Researcher: The target is a bacterial Rrf2 family transcriptional regulator: MFSQTTEYALRAMSCLALAPDQLVPTTTLAAMTKVPTNYLAKVLQQLAAANMITGRRGVGGGYRLARPADSITLLEIVNTVGTLQRITTCPLGLPNHGPNLCPLHRSMDNAAAAVIKMFDGVTLKNLIDQPNSLNKPLCDARATQDITVHGTLRVRNGVAVG

The starting nanobody, numbered sequentially rather than by an antibody scheme, is: QVQLVESGGGVVQPGRSLRLSCAASGSVDSIYRMGWYRQAPGKQRELVASIGISTGTANYADSVKGRFTISRDNSKNTMYLQMNSLKPEDTAVYYCYAILYIPLPGGRYRTDIYWGQGTQVTVSS

Here is the predicted structure of the unmutated complex.
């Protein structure tokens, strides 16, 4: 149903939502998402070009969400790295179809519409706030286990807090 | 490019209602989603509600569920926020926003966000 690029984009954005005010280095994000680093770099470049994330190069650099997680839907992410569109005209182009779809393309469009509506109804905030995310974490938190003695690393849902 | 004009703010007593409007102009066909943030003095800006323009799918902050209703009239390119059973903690500046899909080469999109100037809502006795 979804391309590998779309899957990796959704993983990356979900993991960034767990640390909304921190720049996350690409290597750390690759470990958190289980995405190969070179592939993840390409996905992050697409997300940055789409204004979904912002970043800084060099030592101490990385990426973070460009907007608050409650303003970003899953559908928005899907459409920045791929396409999920309704079928509005019959691809066969037959004159007697007009604005109506044949049974095959009507079924395909109904499926697309259902997925579009579902993903438009889910924000990144919704994901990180779900109660069951503690038992089924969004990211591999072990990639971020460096805890300072005098500071607090705070990441919500699926990653250590406190 | 989109311009957003809010209206409907004011001062009301607790338990009363207000209806906010946000009219969009410009590149309105590119709008993917519209919504409201609010900011009370000394607090961070928080999402109140949002609605997908083509889907009608609404999201609400927990603090307003059951009291506020977001809706759209696509023929007028206007979004509404009906605020019922207002409480003093709803006092804030309310900002309309819109998220646009901007086409990129290769069939992908960039998103841009636009903000209104804000409208004050004050709930006090």
């Amino acid at each position: 149903m979804f391309s590998q690029t779309t899957e990796y984009a959704l993983r990356a954005m979900s993991c960034l939502a767990l640390a909304p005010d921190q720049l996350v280095p690409t290597t750390t994000l690759a470990a958190m998402t289980k995405v190969p680093t070179n592939y993840l770099a390409k996905v992050l470049q697409q997300l940055a070009a789409a204004n979904m994330i912002t970043g800084r190069r060099g030592v101490g650099g990385g990426y973070r969400l460009a907007r608050p997680a409650d303003s970003i839907t899953l559908l928005e992410i899907v459409n920045t790295v791929g396409t999920l569109q309704r079928i509005t005209t019959c691809p066969l182009g037959l004159p007697n179809h007009g604005p109506n779809l044949c049974p095959l393309h009507r079924s395909m469009d109904n499926a697309a519409a259902a997925v579009i509506k579902m993903f438009d109804g889910v924000t990144l905030k919704n994901l990180i706030d779900q109660p069951n995310s503690l038992n089924k974490p969004l990211c591999d938190a072990r990639a971020t286990q460096d805890i300072t003695v005098h500071g607090t690393l705070r990441v919500r849902n699926g990653v250590a807090v406190g | 490019q989109v311009q957003l004009v809010e209206s409907g703010g004011g001062v009301v007593q607790p338990g009363r209602s207000l209806r906010l409007s946000c009219a969009a102009s410009g590149s309105v066909d590119s709008i993917y989603r519209m919504g409201w943030y609010r900011q009370a003095p000394g607090k961070q800006r928080e999402l109140v509600a949002s609605i997908g323009i083509s889907t009608g799918t609404a999201n609400y902050a927990d603090s307003v569920k059951g009291r506020f209703t977001i809706s759209r009239d696509n023929s007028k390119n206007t979004m509404y926020l009906q605020m019922n059973s207002l409480k003093p903690e709803d006092t804030a500046v309310y900002y309309c926003y819109a998220i646009l899909y901007i086409p990129l080469p290769g069939g992908r999109y960039r998103t841009d966000i636009y903000w209104g100037q804000g409208t004050q809502v004050t709930v006090s006795s």

All structures and binding outcomes here come from computation, not measurement.

What does N59K+R110K+T111E do to the nanobody?

Modeller: Predicted affinity decreases sharply, and the mutant has no reliable docking position. Originally, CDR3's Arg110 rests against target Ala50 and Asn51, while its neighbour Thr111 hydrogen-bonds to both and to target Arg67 and Glu76. Asn59 in CDR2 only grazes the target. A glutamate beside target Glu76 could be repelled, though any of the changes may be responsible.

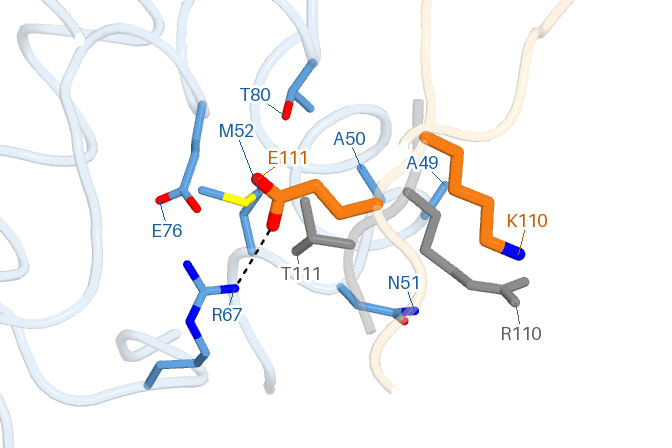
T111E and R110K near target Ala50, Asn51, Arg67 and Glu76, with old side chains gray, new ones orange and target residues blue. Here and below, any dashes link polar atoms that lie close in one sampled model; the description keeps to bonds found in a majority of the models.

Researcher: What about T57M+I113M?

Modeller: This mutant is predicted to bind more tightly and becomes the working design. In CDR2, Thr57 lies against target Asp120, and the longer methionine also reaches target Lys117 and Gly121. CDR3's Met113 leans on target Arg67 as isoleucine did. The broader CDR2 contact may help, but the changes aren't tested separately.

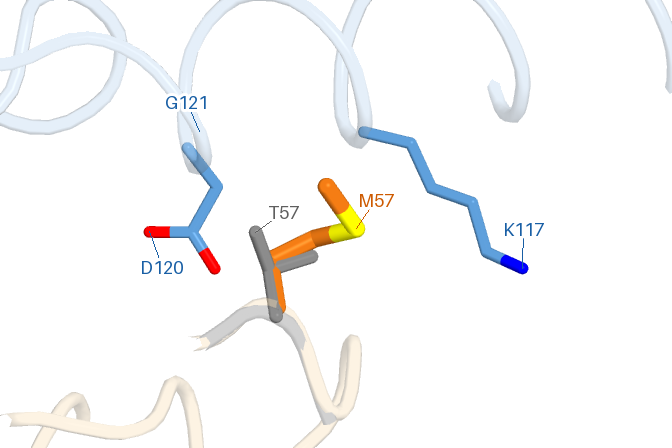
T57M beside target Lys117, Asp120 and Gly121.

Researcher: And Y32R+R33K+Y101V on top of that?

Modeller: They are predicted to destabilize the complex greatly. CDR1's Tyr32 hydrogen-bonds to target Thr73 and Asp120, whereas arginine finds no lasting partner. Its neighbour Arg33 forms a salt bridge with Asp120, but lysine pairs with target Glu76 instead. In CDR3, valine loses Tyr101's hydrogen bond to target Asn79. Keeping a positive charge at 33 doesn't guarantee keeping its partner.

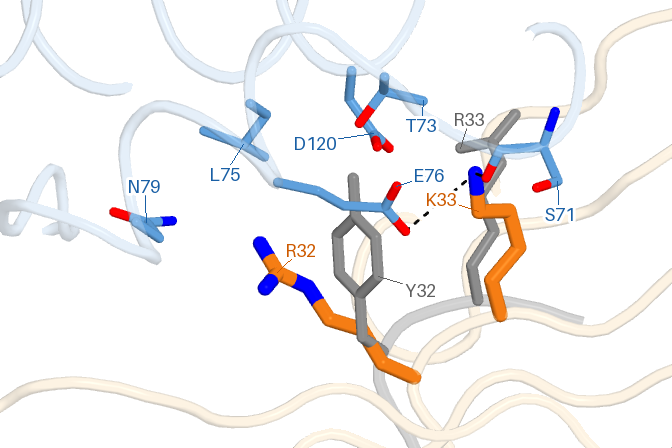
Y32R and R33K with target Thr73, Glu76 and Asp120.

Researcher: How does N59D+R110E fare?

Modeller: It is predicted to bind more weakly. The binder's Asp59 remains peripheral, and Glu110 keeps arginine's packing while adding a hydrogen bond to target Asn51. However, binder Thr111 loses its backbone bond to Asn51. Extra negative charge may also suit a surface bearing target Asp70, Glu76 and Asp120 poorly.

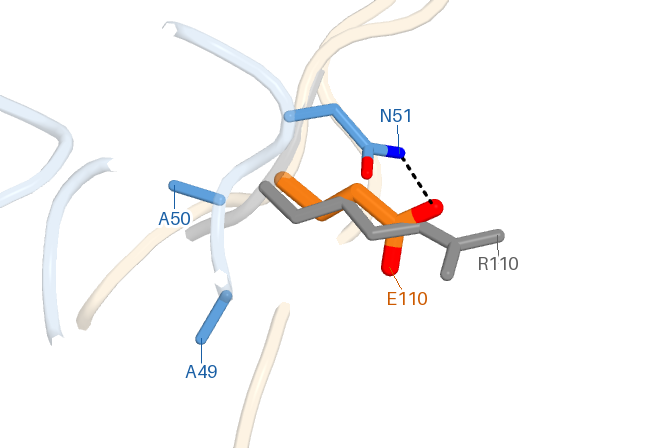
R110E next to target Ala49, Ala50 and Asn51.

Researcher: What happens with R33V+Y109R?

Modeller: There is a large decrease in predicted affinity, with no dependable model of the complex. Valine cannot replace binder Arg33's salt bridge and backbone contact with target Asp120. The other change replaces CDR3's Tyr109, which hydrogen-bonds to target Gln85. I suspect the missing salt bridge, without being able to separate the two.

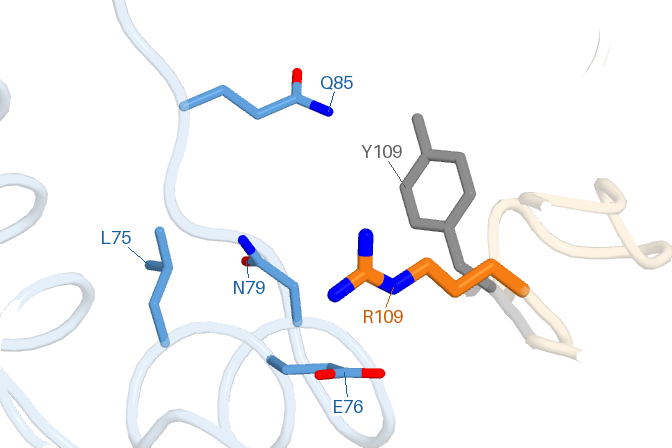
Y109R near target Glu76, Asn79 and Gln85.

Researcher: And Y101Q+Y109H?

Modeller: Predicted affinity is essentially unchanged, so the working design stays. The binder tyrosines' hydrogen bonds to target Asn79 and Gln85 give way to glancing contacts, and binder Tyr32 loses its bonds to target Thr73 and Asp120. Those bonds appear dispensable here.

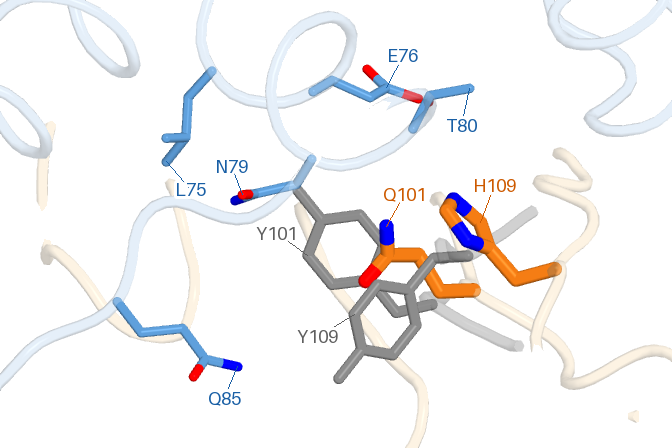
Y101Q and Y109H with target Asn79, Thr80 and Gln85.

Researcher: What about L104I+G107A, both in CDR3?

Modeller: The mutant is predicted to bind about as tightly, and isn't kept. Leucine and isoleucine both just brush target Ala49, while alanine loses glycine's faint contact with target Thr83. This stretch of loop seems to contribute little directly.

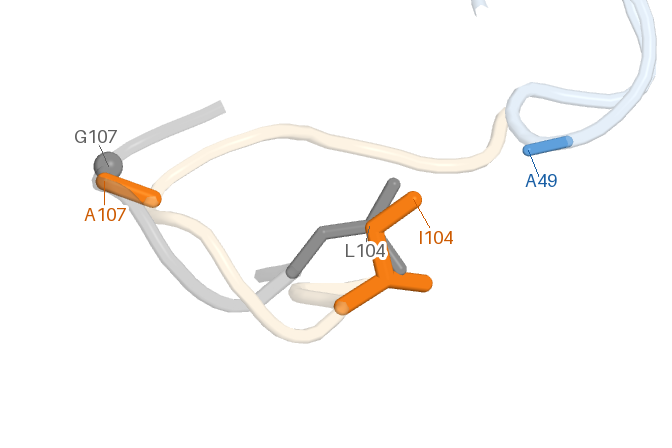
L104I and G107A with target Ala49.

Researcher: How about R33K+Y101N+R110H?

Modeller: Binding is predicted to be much weaker, and the placement becomes uncertain. The replaced binder residues contact target Asp120, Asn79 and the Ala50–Asn51 pair, respectively. Lysine lacks arginine's flat guanidinium group, which can donate several hydrogen bonds together. That may matter at 33, although the other changes cloud the comparison.

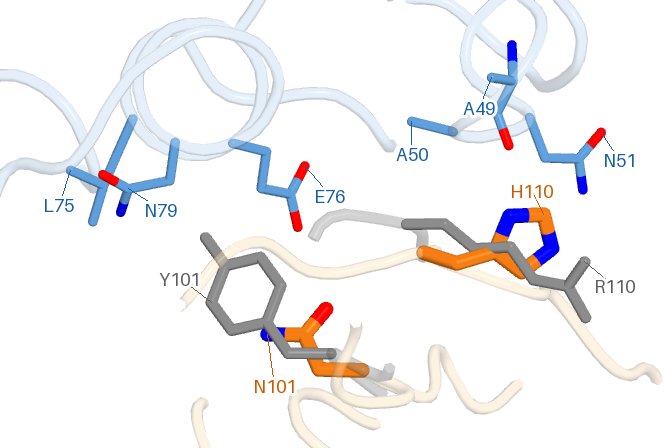
Y101N and R110H near target Ala50, Asn51 and Asn79.

Researcher: What does I99K+L104I+R110L give?

Modeller: A steep decrease in predicted affinity. CDR3's Ile99 lightly touches target Arg67, Ser71 and Glu76. Lysine gains a salt bridge with Glu76 and a bond to Ser71's backbone, but sits near the positive Arg67, so repulsion may offset those gains. Binder Leu110 packs against target Ala50 without Asn51, and Ile104 has no consistent contact.

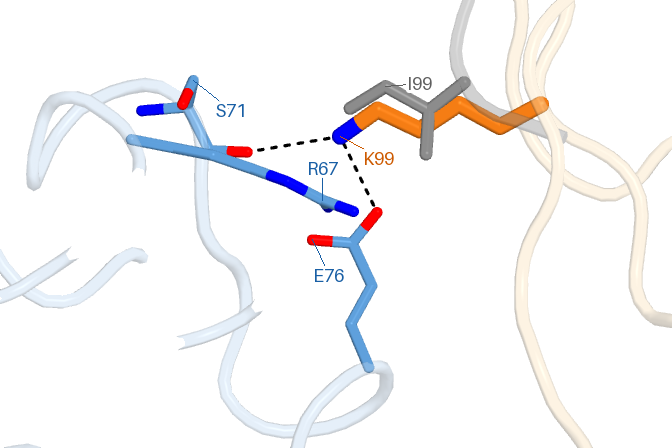
I99K among target Arg67, Ser71 and Glu76.

Researcher: And G52P+T55D+R110G?

Modeller: These are predicted to destabilize the complex. CDR2's Thr55 donates a hydrogen bond to target Asp120, while aspartate brings a like charge and loses contact. Binder Pro52 loses glycine's light touch on Asp120, and Gly110 has no side chain to lay against target Ala50 and Asn51. Each could contribute.

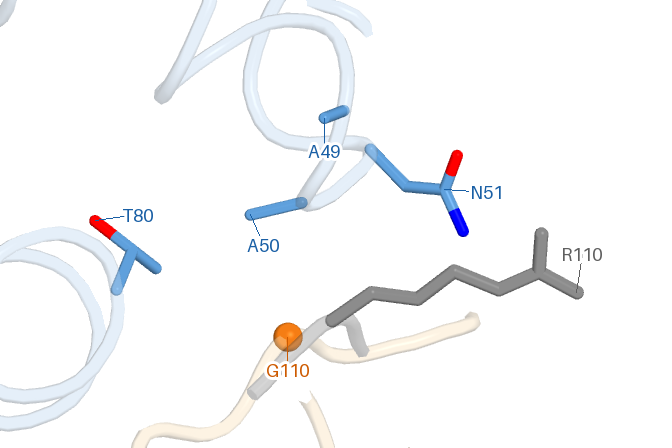
R110G beside target Ala50, Asn51 and Thr80.

Researcher: What about Y32S+M57A+R110Y?

Modeller: Predicted affinity increases, making this the working design. Binder Ser32 gives up tyrosine's hydrogen bonds and only skims target Glu76, Ala57 packs against just Asp120, and Tyr110 covers Ala50 and Asn51 as arginine did. Elsewhere, binder Asn59 and Tyr101 gain bonds to the backbone of target Gly121 and Glu76, while Thr111 loses its bond to Glu76. Smaller side chains might let the nanobody settle differently, but the contacts don't clearly explain the gain.

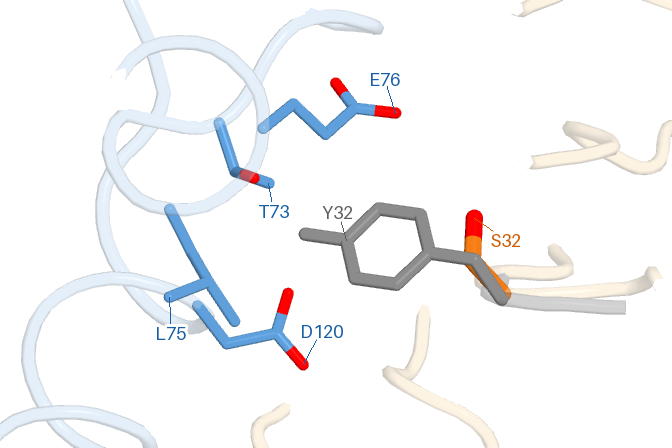
Y32S with target Thr73, Leu75, Glu76 and Asp120.

Researcher: From there, I99L+Y109F+Y110H?

Modeller: The mutant is predicted to bind far more weakly. Yet binder Leu99 still packs against target Arg67, His110 still meets Ala50 and Asn51, and Phe109 is as marginal as tyrosine was. Binder Tyr101 loses its bond to target Glu76's backbone and some packing disappears, but that hardly accounts for so large a drop.

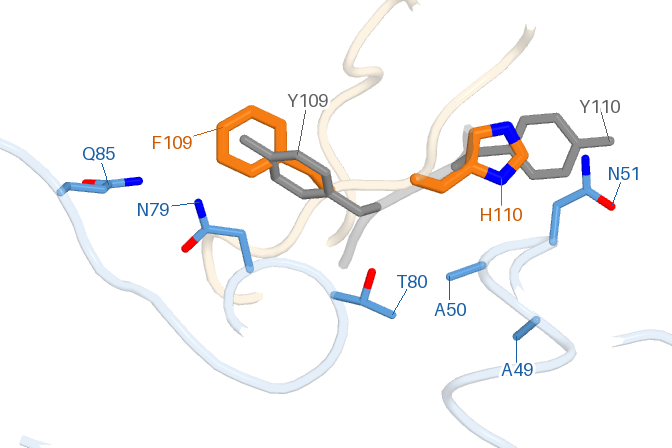
Y109F and Y110H near target Ala50, Asn51, Asn79 and Gln85.

Researcher: And I99Y+Y109W?

Modeller: These are predicted to destabilize the complex severely, leaving no trustworthy binding arrangement. Binder Ile99 sits against target Arg67, and Tyr109 grazes target Ala50 and Asn79. Both replacements are larger, so crowding is possible, though size wouldn't explain the earlier leucine result at 99.

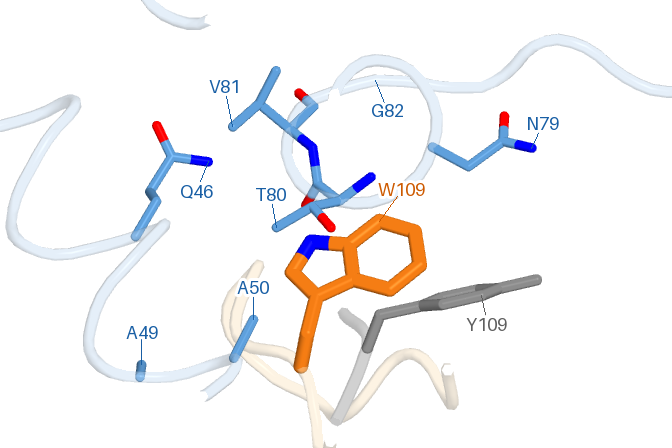
Y109W laid onto the working design's pose, near target Ala50, Asn79 and Thr80.

Researcher: What does A58T+Y101R+Y109H do?

Modeller: It is predicted to stabilize the complex and becomes the working design. Binder Arg101 bonds to the backbone of target Asn79, where tyrosine also reached Glu76 and Thr80. His109 and CDR2's Thr58 touch the target only lightly. In the framework, Tyr37 gains a hydrogen bond to target Ser71's backbone, and Leu47's backbone gains one to target Asp70. The benefit may therefore be indirect, and no single change can be credited.

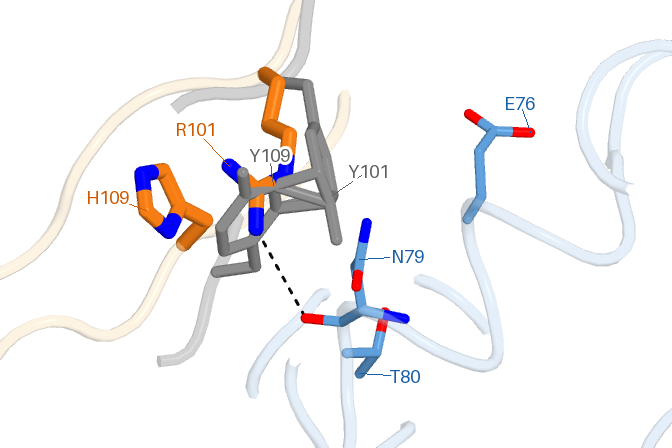
Y101R with target Glu76, Asn79 and Thr80.

Researcher: And G56P+T111F+D112T?

Modeller: Predicted affinity holds about level, so these aren't adopted. Binder Phe111 trades threonine's hydrogen bond to target Arg67 for packing against Met52 and Glu76, while its backbone still bonds to Ala50 and Asn51. Those backbone bonds may matter more than the hydroxyl. Gly56 and Asp112 have only faint target contacts, and their replacements add none.

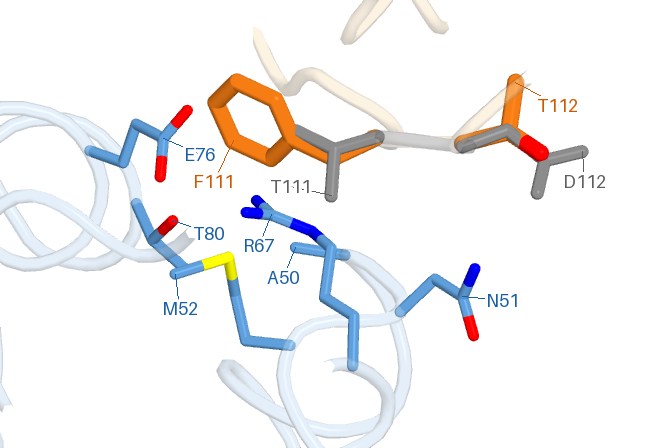
T111F and D112T near target Ala50, Asn51, Met52 and Arg67.

Researcher: Which design comes out best overall?

Modeller: The one carrying Y32S+T57A+A58T+Y101R+Y109H+R110Y+I113M. It is predicted to bind much more tightly than the start, with a confidently modelled interface. Its sequence is: QVQLVESGGGVVQPGRSLRLSCAASGSVDSISRMGWYRQAPGKQRELVASIGISTGATNYADSVKGRFTISRDNSKNTMYLQMNSLKPEDTAVYYCYAILRIPLPGGRHYTDMYWGQGTQVTVSS

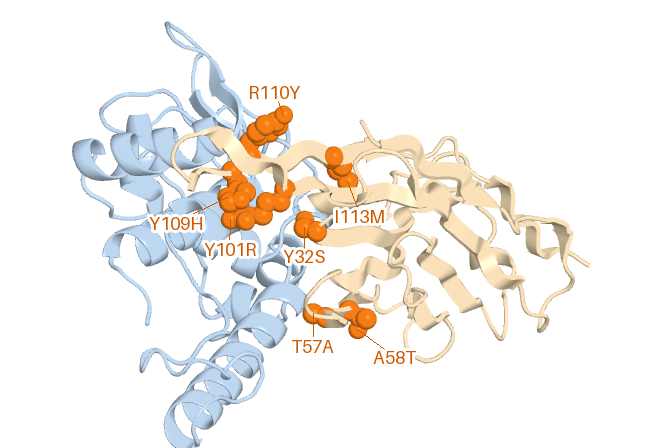
The final complex, with the target pale blue, the binder pale orange and side chains that differ from the start as orange spheres.

Researcher: What does this target want from a binder?

Modeller: The predictions favor arginine at binder position 33 and a neutral hydrogen-bond donor such as Thr55, both engaging target Asp120. Framework Tyr37 and Leu47 hold target Asp70, while Asn59 bonds to target Gly121 and Asn126. In CDR3, they favor hydrophobic Ile99 and Met113 against target Arg67, tyrosine at 110 against target Asn51, and a backbone at 111 that pairs with target Ala50 and Asn51. Small residues are accepted at binder positions 32 and 57, and arginine fits at 101.

They argue against replacing binder Arg33 or Ile99, or adding acidic side chains at 55, 59, 110 or 111. Every mutant doing so is predicted to bind more weakly, although each also carries other changes.